Designing a minibinder against the sulfurtransferase GlpE

The surface this binder covers is a patch of loops and neighbouring helices, with a mix of aromatic, aliphatic, polar and charged side chains. It belongs to the thiosulfate sulfurtransferase GlpE from Gammaproteobacteria.

Target: MSNWTHITADELLPNITEWNIVDIRDGNAFSQGHIPGAFHLTNDNVYDYIHKHDFTTPLVVVCYVGNSSRGAAEVLSNSGFENVYSLDGGMSFWRSAHPNIIEFQDD

Starting binder, 65 residues: MEEEEREQLRRELEMLARMLIMMQRSGGNGNPAKVREIIRQYNRIARLLDLDPDEYFEAQEREEQ

The predicted pose of the binder on its target:
Amino acid sequence: MSNWTHITADELLPNITEWNIVDIRDGNAFSQGHIPGAFHLTNDNVYDYIHKHDFTTPLVVVCYVGNSSRGAAEVLSNSGFENVYSLDGGMSFWRSAHPNIIEFQDD
Amino acid sequence: MEEEEREQLRRELEMLARMLIMMQRSGGNGNPAKVREIIRQYNRIARLLDLDPDEYFEAQEREEQ
């Protein structure tokens, strides 16, 4: 049973230090800017991620424009995560809403 | 859907992707409500064309580099 839902950038902002955030974009996009504390989730590490994380902590899935993260959120919800969200507008909207709250990997 | 209409949608989709990429590269100080609407329209058009909007965006971003 899937229980994921949508979340906006403004709703996510106050929770970014306490909730888990996974970014499913490619590695170059991730390095060029992501939400602080986001984990780069890939096909190679998703299994380990699921087995190492507390299912009761809210989990937010981030993509480019908010579409692929819905499918990923459904998969993660079906894997056992109890509170999964898909970020509306993806990183594209996050950059417009919170342009000063962006982490860069290669600095 | 007629091919002429599909081609018009393809041109609009490309324009919207380029707008988002340009805003992203200029520091992201655009009007958030306007950006949200552009993203909504972008996603809707991509789906009408049976394109994955995140994959299409990634491809456009690579071409702009």

Every structure and binding effect here is a computer model's informed guess, and none is measured. Each variant is made from the running best and compared with it. At first that is the starting binder, which the model cannot place reliably on the target.

1. Q: R18K and Q24E lie in the binder's first helix and P32N in its second, all without known contacts. Is predicted binding lost with these mutations? A: Yes, it declines. The variant also lacks a reliable placement, so contacts offer no explanation, and no single mutation can be blamed.

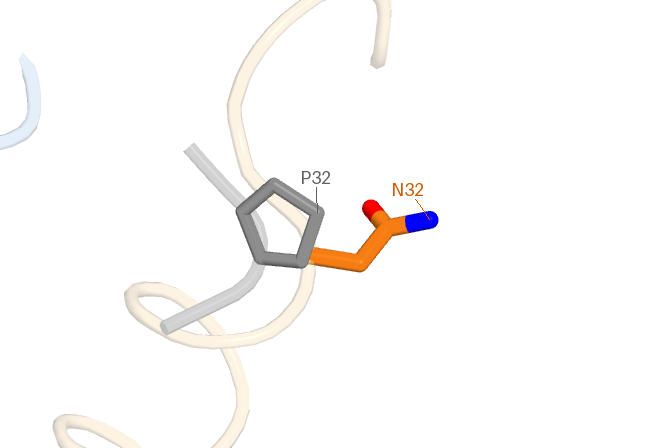
P32N, with the old binder laid onto the new pose and no target residue near enough to draw; close-ups show old side chains in gray, new ones in orange and target residues in blue. In every panel, a dashed line is a polar contact in that particular model; a bond that most other predictions lack is treated as absent in the text.

2. Q: P32N alone replaces a rigid ring, whose partners are unknown, with a small polar amide. What binding outcome is expected relative to the running best? A: Likely impaired. The placement stays uncertain, leaving the cause open.

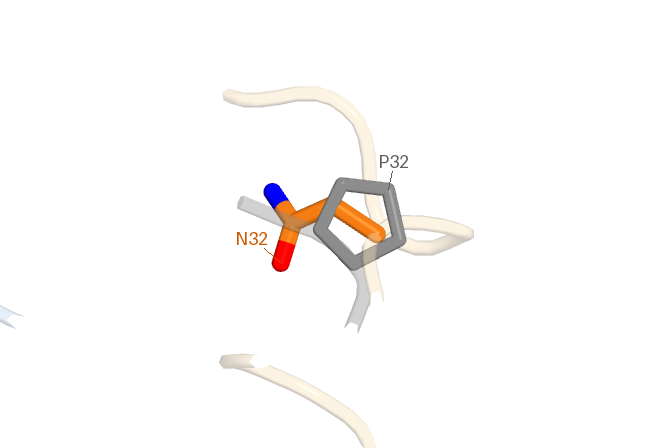
P32N, with the old binder laid onto the new pose and no target residue within drawing range.

3. Q: Q24E alone adds a negative charge where Gln24 has no established contacts. Does this variant retain less predicted affinity than the running best? A: No, about the same. The charge by itself does not settle the binder onto the target, and the starting design stays.

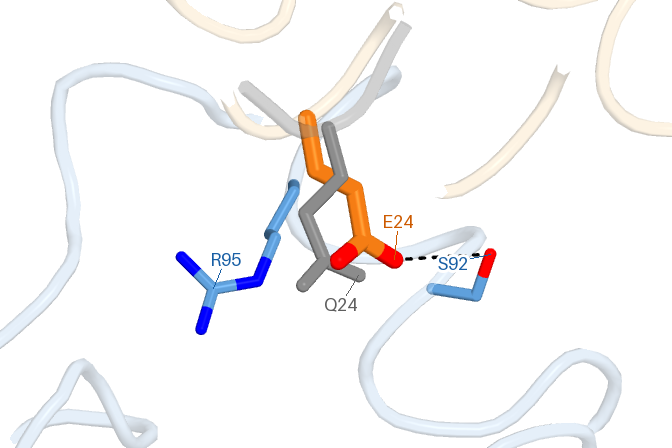
Q24E with target Ser92 and Arg95.

4. Q: Q24E is joined by I39L in the second helix and E58A in the third, all at positions without established contacts. True or false: they would cost the binder predicted binding. A: False; it gains, and all three are carried forward. The binder now has a credible placement. Its Glu24 hydrogen-bonds to target Ser92 and rests against Arg95, Leu39 meets target Val65 and Phe93, and Ala58 lies against target Tyr64. A reshaped hydrophobic side chain and a small uncharged one plausibly suit these nonpolar partners. Q24E is not enough alone, but the individual shares are unknown.

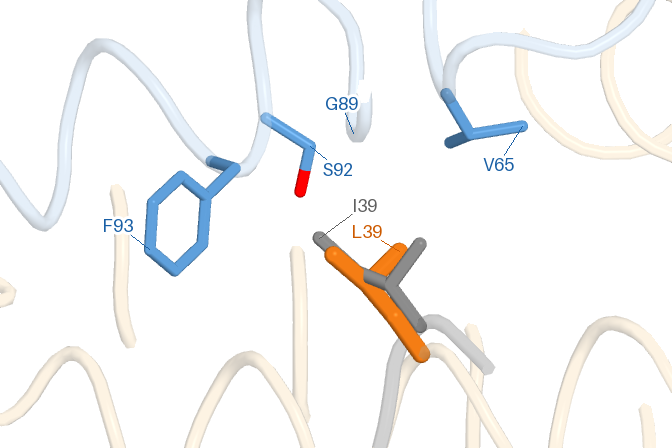
I39L with target Val65, Gly89, Ser92 and Phe93.

5. Q: Ala33, in the binder's second helix, has no lasting target contact. Is A33G predicted to be harmful or helpful? A: Harmful, apparently. The placement becomes unreliable, perhaps because flexible glycine weakens the helix.

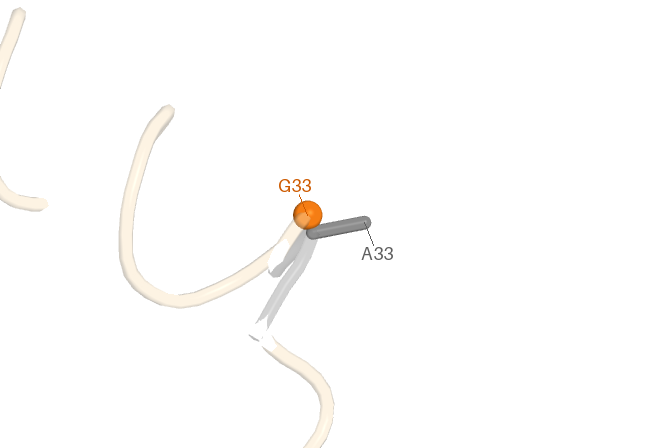
A33G, with no target residue close enough to draw.

6. Q: Tyr42, also in the second helix, only grazes target Val65. If we introduced Y42G, should we expect the binder to improve? A: No, expect a steep decline, with no dependable placement. So light a contact hardly explains this; the ring may support the binder's own fold, and glycine may loosen the helix.

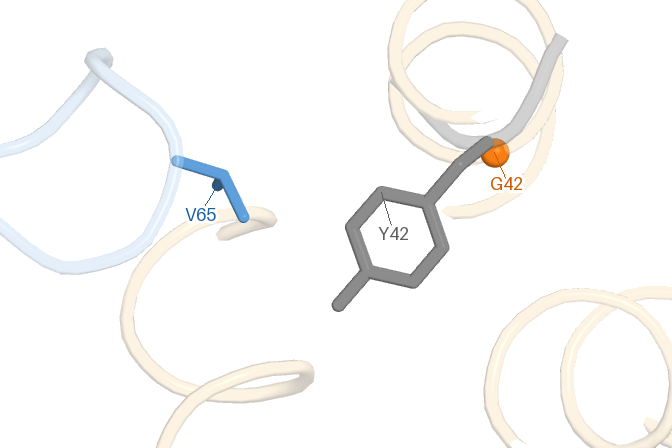
Y42G with target Val65, the variant laid onto the earlier design's pose.

7. Q: Pro53, at the start of the binder's third helix, rests on target Asn67. Is predicted binding lost with P53S? A: Yes, it declines, and the placement becomes uncertain. Proline probably supplies a compact contact and a firm helix start that serine cannot match.

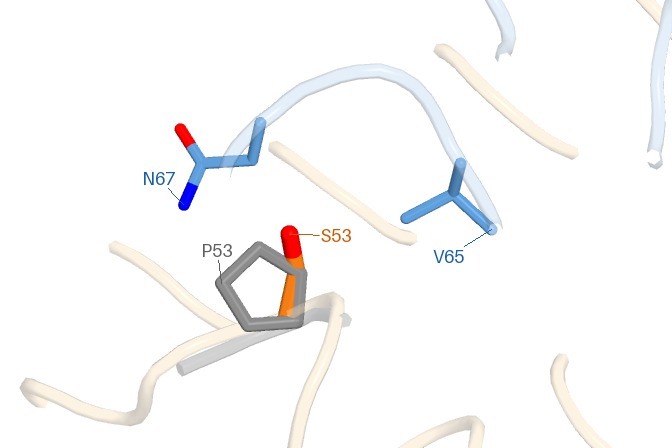
P53S with target Val65 and Asn67.

8. Q: Asp54, in the third helix, nestles by target Cys63 and hydrogen-bonds to the backbone of Tyr64, Val65, Asn67 and Ser68. What is the expected binding outcome of D54S? A: Likely much impaired, with no reliable placement. A carboxylate suits a loop presenting backbone NH groups, and serine probably lacks the charge and reach to replace it.

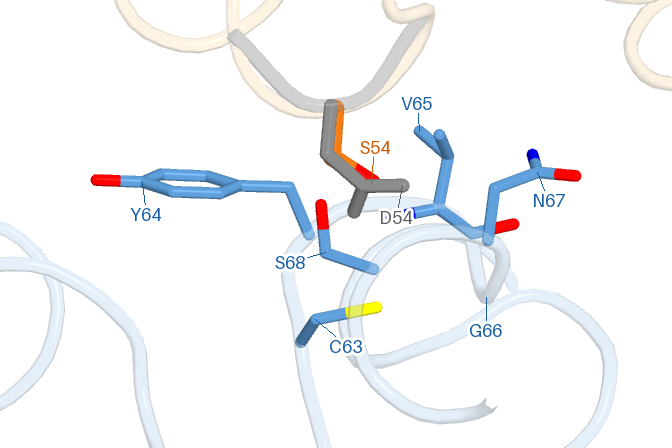
D54S with the target stretch from Cys63 to Ser68, the variant laid onto the earlier design's pose.

9. Q: E24Q, D54A and F57V alter the binder's partner for target Ser92 and Arg95, its loop-binding aspartate, and a third-helix ring lying against target Tyr64 and Val65. Does this variant retain less predicted affinity? A: Yes, far less, and the model can no longer position it. Losing the Asp54 carboxylate could suffice, judging by D54S, but the other mutations may contribute.

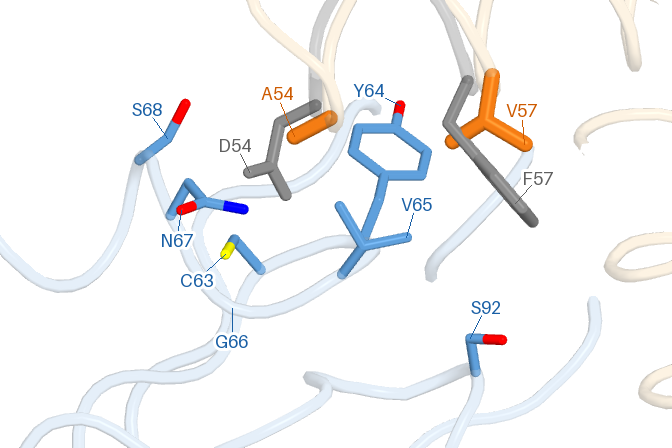
D54A and F57V with target Cys63 to Ser68 and Ser92, the variant laid onto the earlier design's pose.

10. Q: In the binder's second helix, Val35 contacts target Phe93 and Ser96, and Leu39 contacts Val65 and Phe93. Its third-helix Glu61 brushes target Ala29 and Tyr64. True or false: V35D, L39F and E61F together would cost predicted binding. A: True, a great deal, along with any clear placement. A charge beside Phe93 and crowding at position 39 are plausible causes, though neither is isolated.

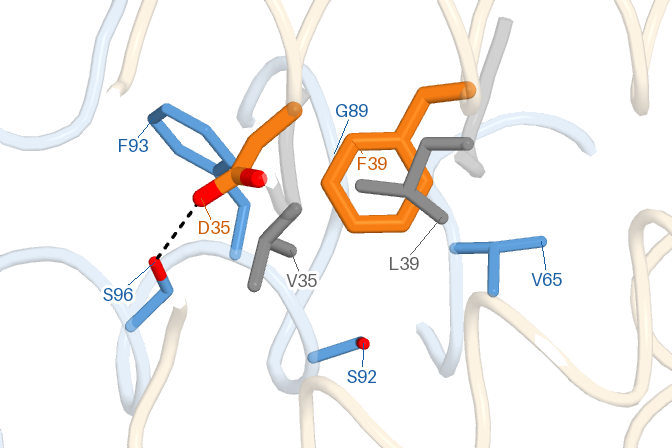
L39F and V35D with target Val65, Gly89, Ser92, Phe93 and Ser96.

11. Q: Arg40, in the binder's second helix, makes no persistent contact with the target. Is the charge reversal R40E predicted to be harmful or helpful? A: Helpful, apparently, and it is kept. Glu40 has no steady partner either, so contacts do not explain the gain. Better charge balance along an arginine-rich helix is one possibility.

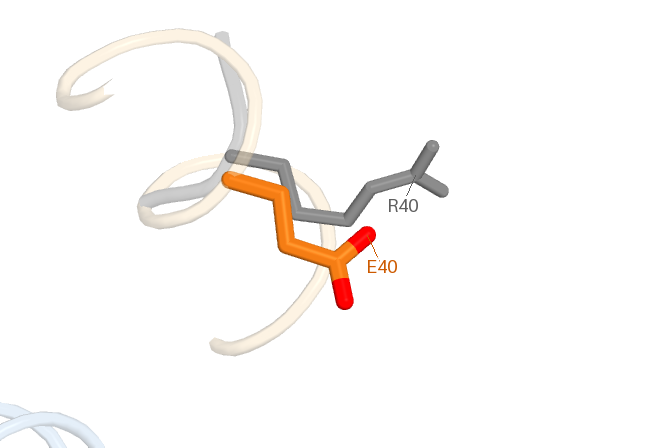
R40E, with no target residue near enough to show.

12. Q: Neither Arg18 in the binder's first helix nor Gln41 in its second holds a target contact. If we introduced R18K and Q41R, should we expect improvement? A: Yes, improvement is expected, and both join the running best. Neither new side chain engages the target, although binder Leu39 now reaches target Ser92. The effect seems indirect and cannot be assigned to either mutation.

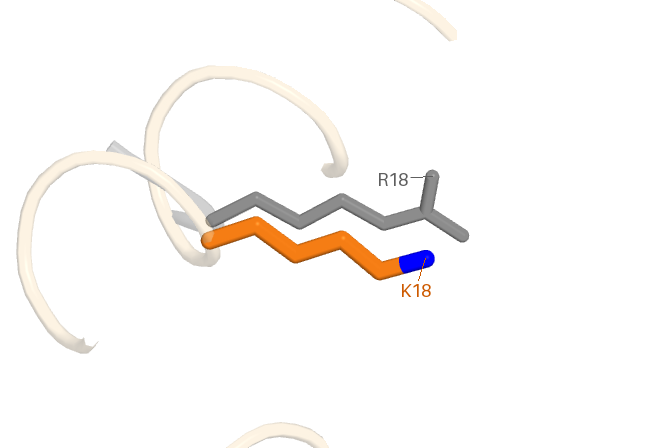
R18K, with no target residue within drawing range.

13. Q: Binder Pro32 now sits against target Phe93, Ser96 and Ala97. Is predicted binding lost with P32K? A: No, it is roughly preserved, and the running best stays. Lys32 keeps the Phe93 and Ala97 contacts and forms a salt bridge with target Asp10. Elsewhere, binder Arg47 gains a hydrogen bond to target Asn67 but nears the like-charged Arg70, and binder Glu24 loses a salt bridge with target Arg95. Gains and losses may cancel.

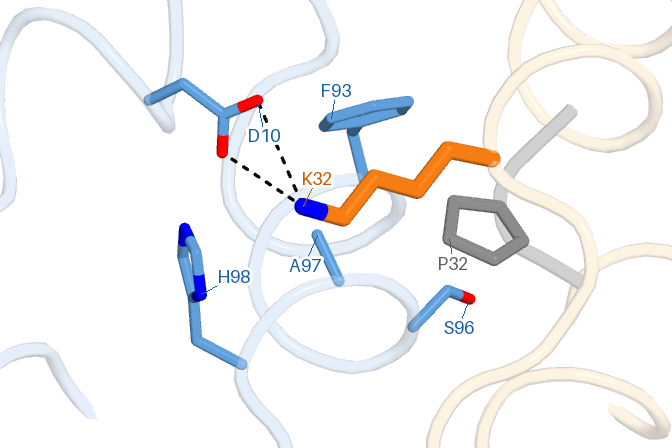
P32K with target Asp10, Phe93, Ser96, Ala97 and His98.

14. Q: Gly30, in the loop between the binder's first two helices, has no stable target contact. What binding outcome is expected from G30V? A: Likely improved, and Val30 is carried forward. It rests on target Ser96, while binder Glu24 gains a backbone hydrogen bond with Ser96 and binder Asp54 a further bond to target Ser68. Valine may fill a gap and steady the loop, apparently outweighing the approach of binder Arg47 to target Arg70.

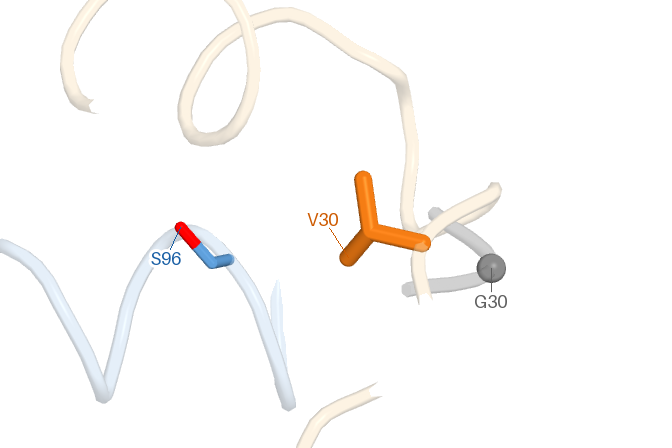
G30V with target Ser96.

15. Q: In this background, binder Pro32 leans on target Phe93. Does the P32N variant retain less predicted affinity than the running best? A: Yes, it retains less. Asn32 still meets Phe93, but binder Arg36 no longer does, and the backbone hydrogen bond between binder Glu24 and target Ser96 disappears. Proline's ring and lysine's long stem may both offer the aromatic ring a nonpolar surface that asparagine lacks.

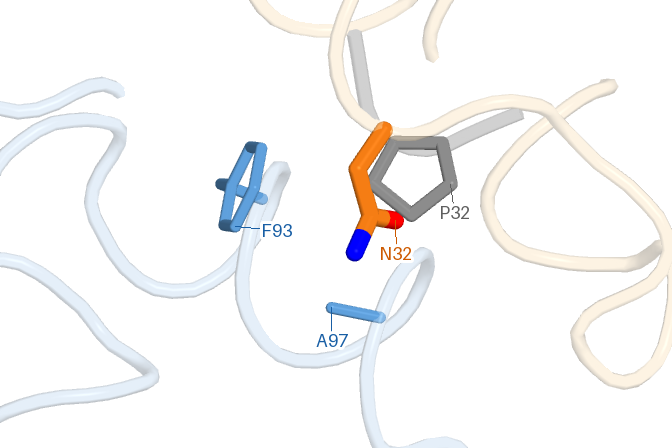
P32N with target Phe93 and Ala97.

16. Q: Binder Arg36 lies against target Phe93, Asn43 in the same helix skims Val65 and Asn67, and Pro53 contacts Asn67. True or false: R36Y, N43V and P53Q together would cost predicted binding. A: True, and heavily; no trustworthy placement remains. Losing the proline fits the P53S result, but a bulky tyrosine or a helix-straining valine could share the blame.

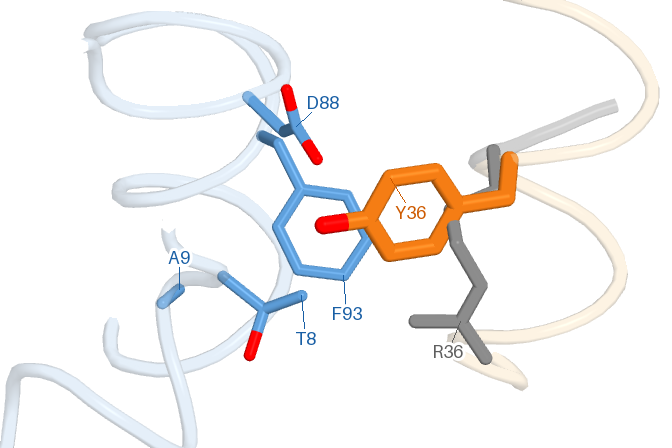
R36Y with target Thr8, Ala9, Asp88 and Phe93.

17. Q: Outside the binder's helices, Gly27, Asp52 and Gln65 lightly touch target Pro99, Ser68 and Gln32, respectively. Are G27T, D52N and Q65Y together predicted to be harmful or helpful? A: Very harmful, apparently. Asn52 hydrogen-bonds to target Ser68 and Tyr65 to target Gln32, while Thr27 has no steady partner. The binder shifts, however, losing the Glu24 backbone bond with target Ser96, an Asp54 bond to Ser68 and the Phe57 contact with Ser92. New peripheral bonds seemingly cannot repay a disturbed central interface, whichever mutation causes the shift.

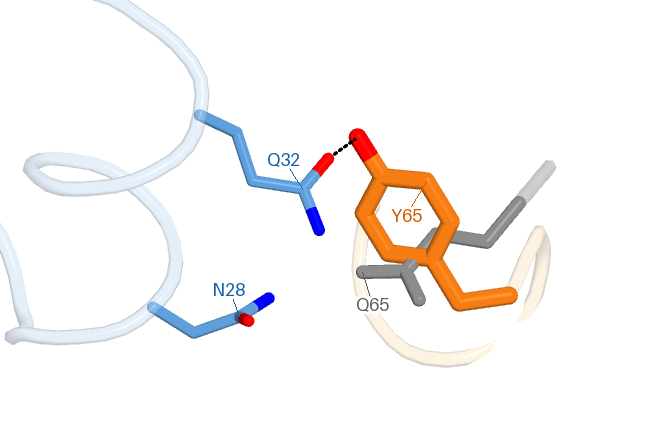
Q65Y with target Asn28 and Gln32.

The overall best is variant 14, which carries R18K, Q24E, G30V, I39L, R40E, Q41R and E58A. It is predicted to bind far better than the starting design, with a confidently modelled interface.

Final binder: MEEEEREQLRRELEMLAKMLIMMERSGGNVNPAKVREILERYNRIARLLDLDPDEYFAAQEREEQ

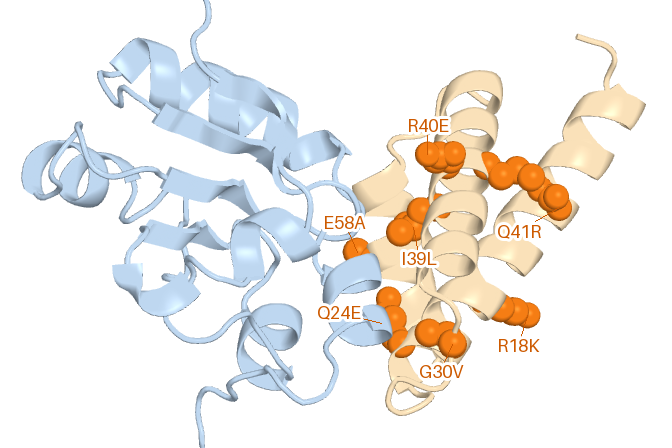
The whole final complex, with the target pale blue, the binder pale orange and side chains that differ from the start as orange spheres.

What does GlpE want from a binder? Most clearly, the predictions favor an aspartate at binder position 54, bonded to the backbone of the target's Cys63 to Ser68 stretch. Around it, Pro53 meets target Asn67, while aromatic Phe57 and small Ala58 cover target Tyr64. They also favor nonpolar surface against target Val65 and Phe93, supplied by Leu39, Val35, Tyr42 and Pro32, with lysine tolerated at 32. On the target's Ser92 to Ser96 helix, the best design places hydrogen-bonding Glu24 and compact Val30, and at the rim its Arg62 pairs with target Asp26. Away from the interface, Glu40 and the Lys18 and Arg41 combination are favored for less clear reasons.

The predictions argue against serine at 53 or 54, asparagine at 32 and glycine at 33 or 42. More tentatively, since these mutations come only in groups, they disfavor charge at 35, extra bulk at 39, and peripheral contacts gained at the price of shifting the binder.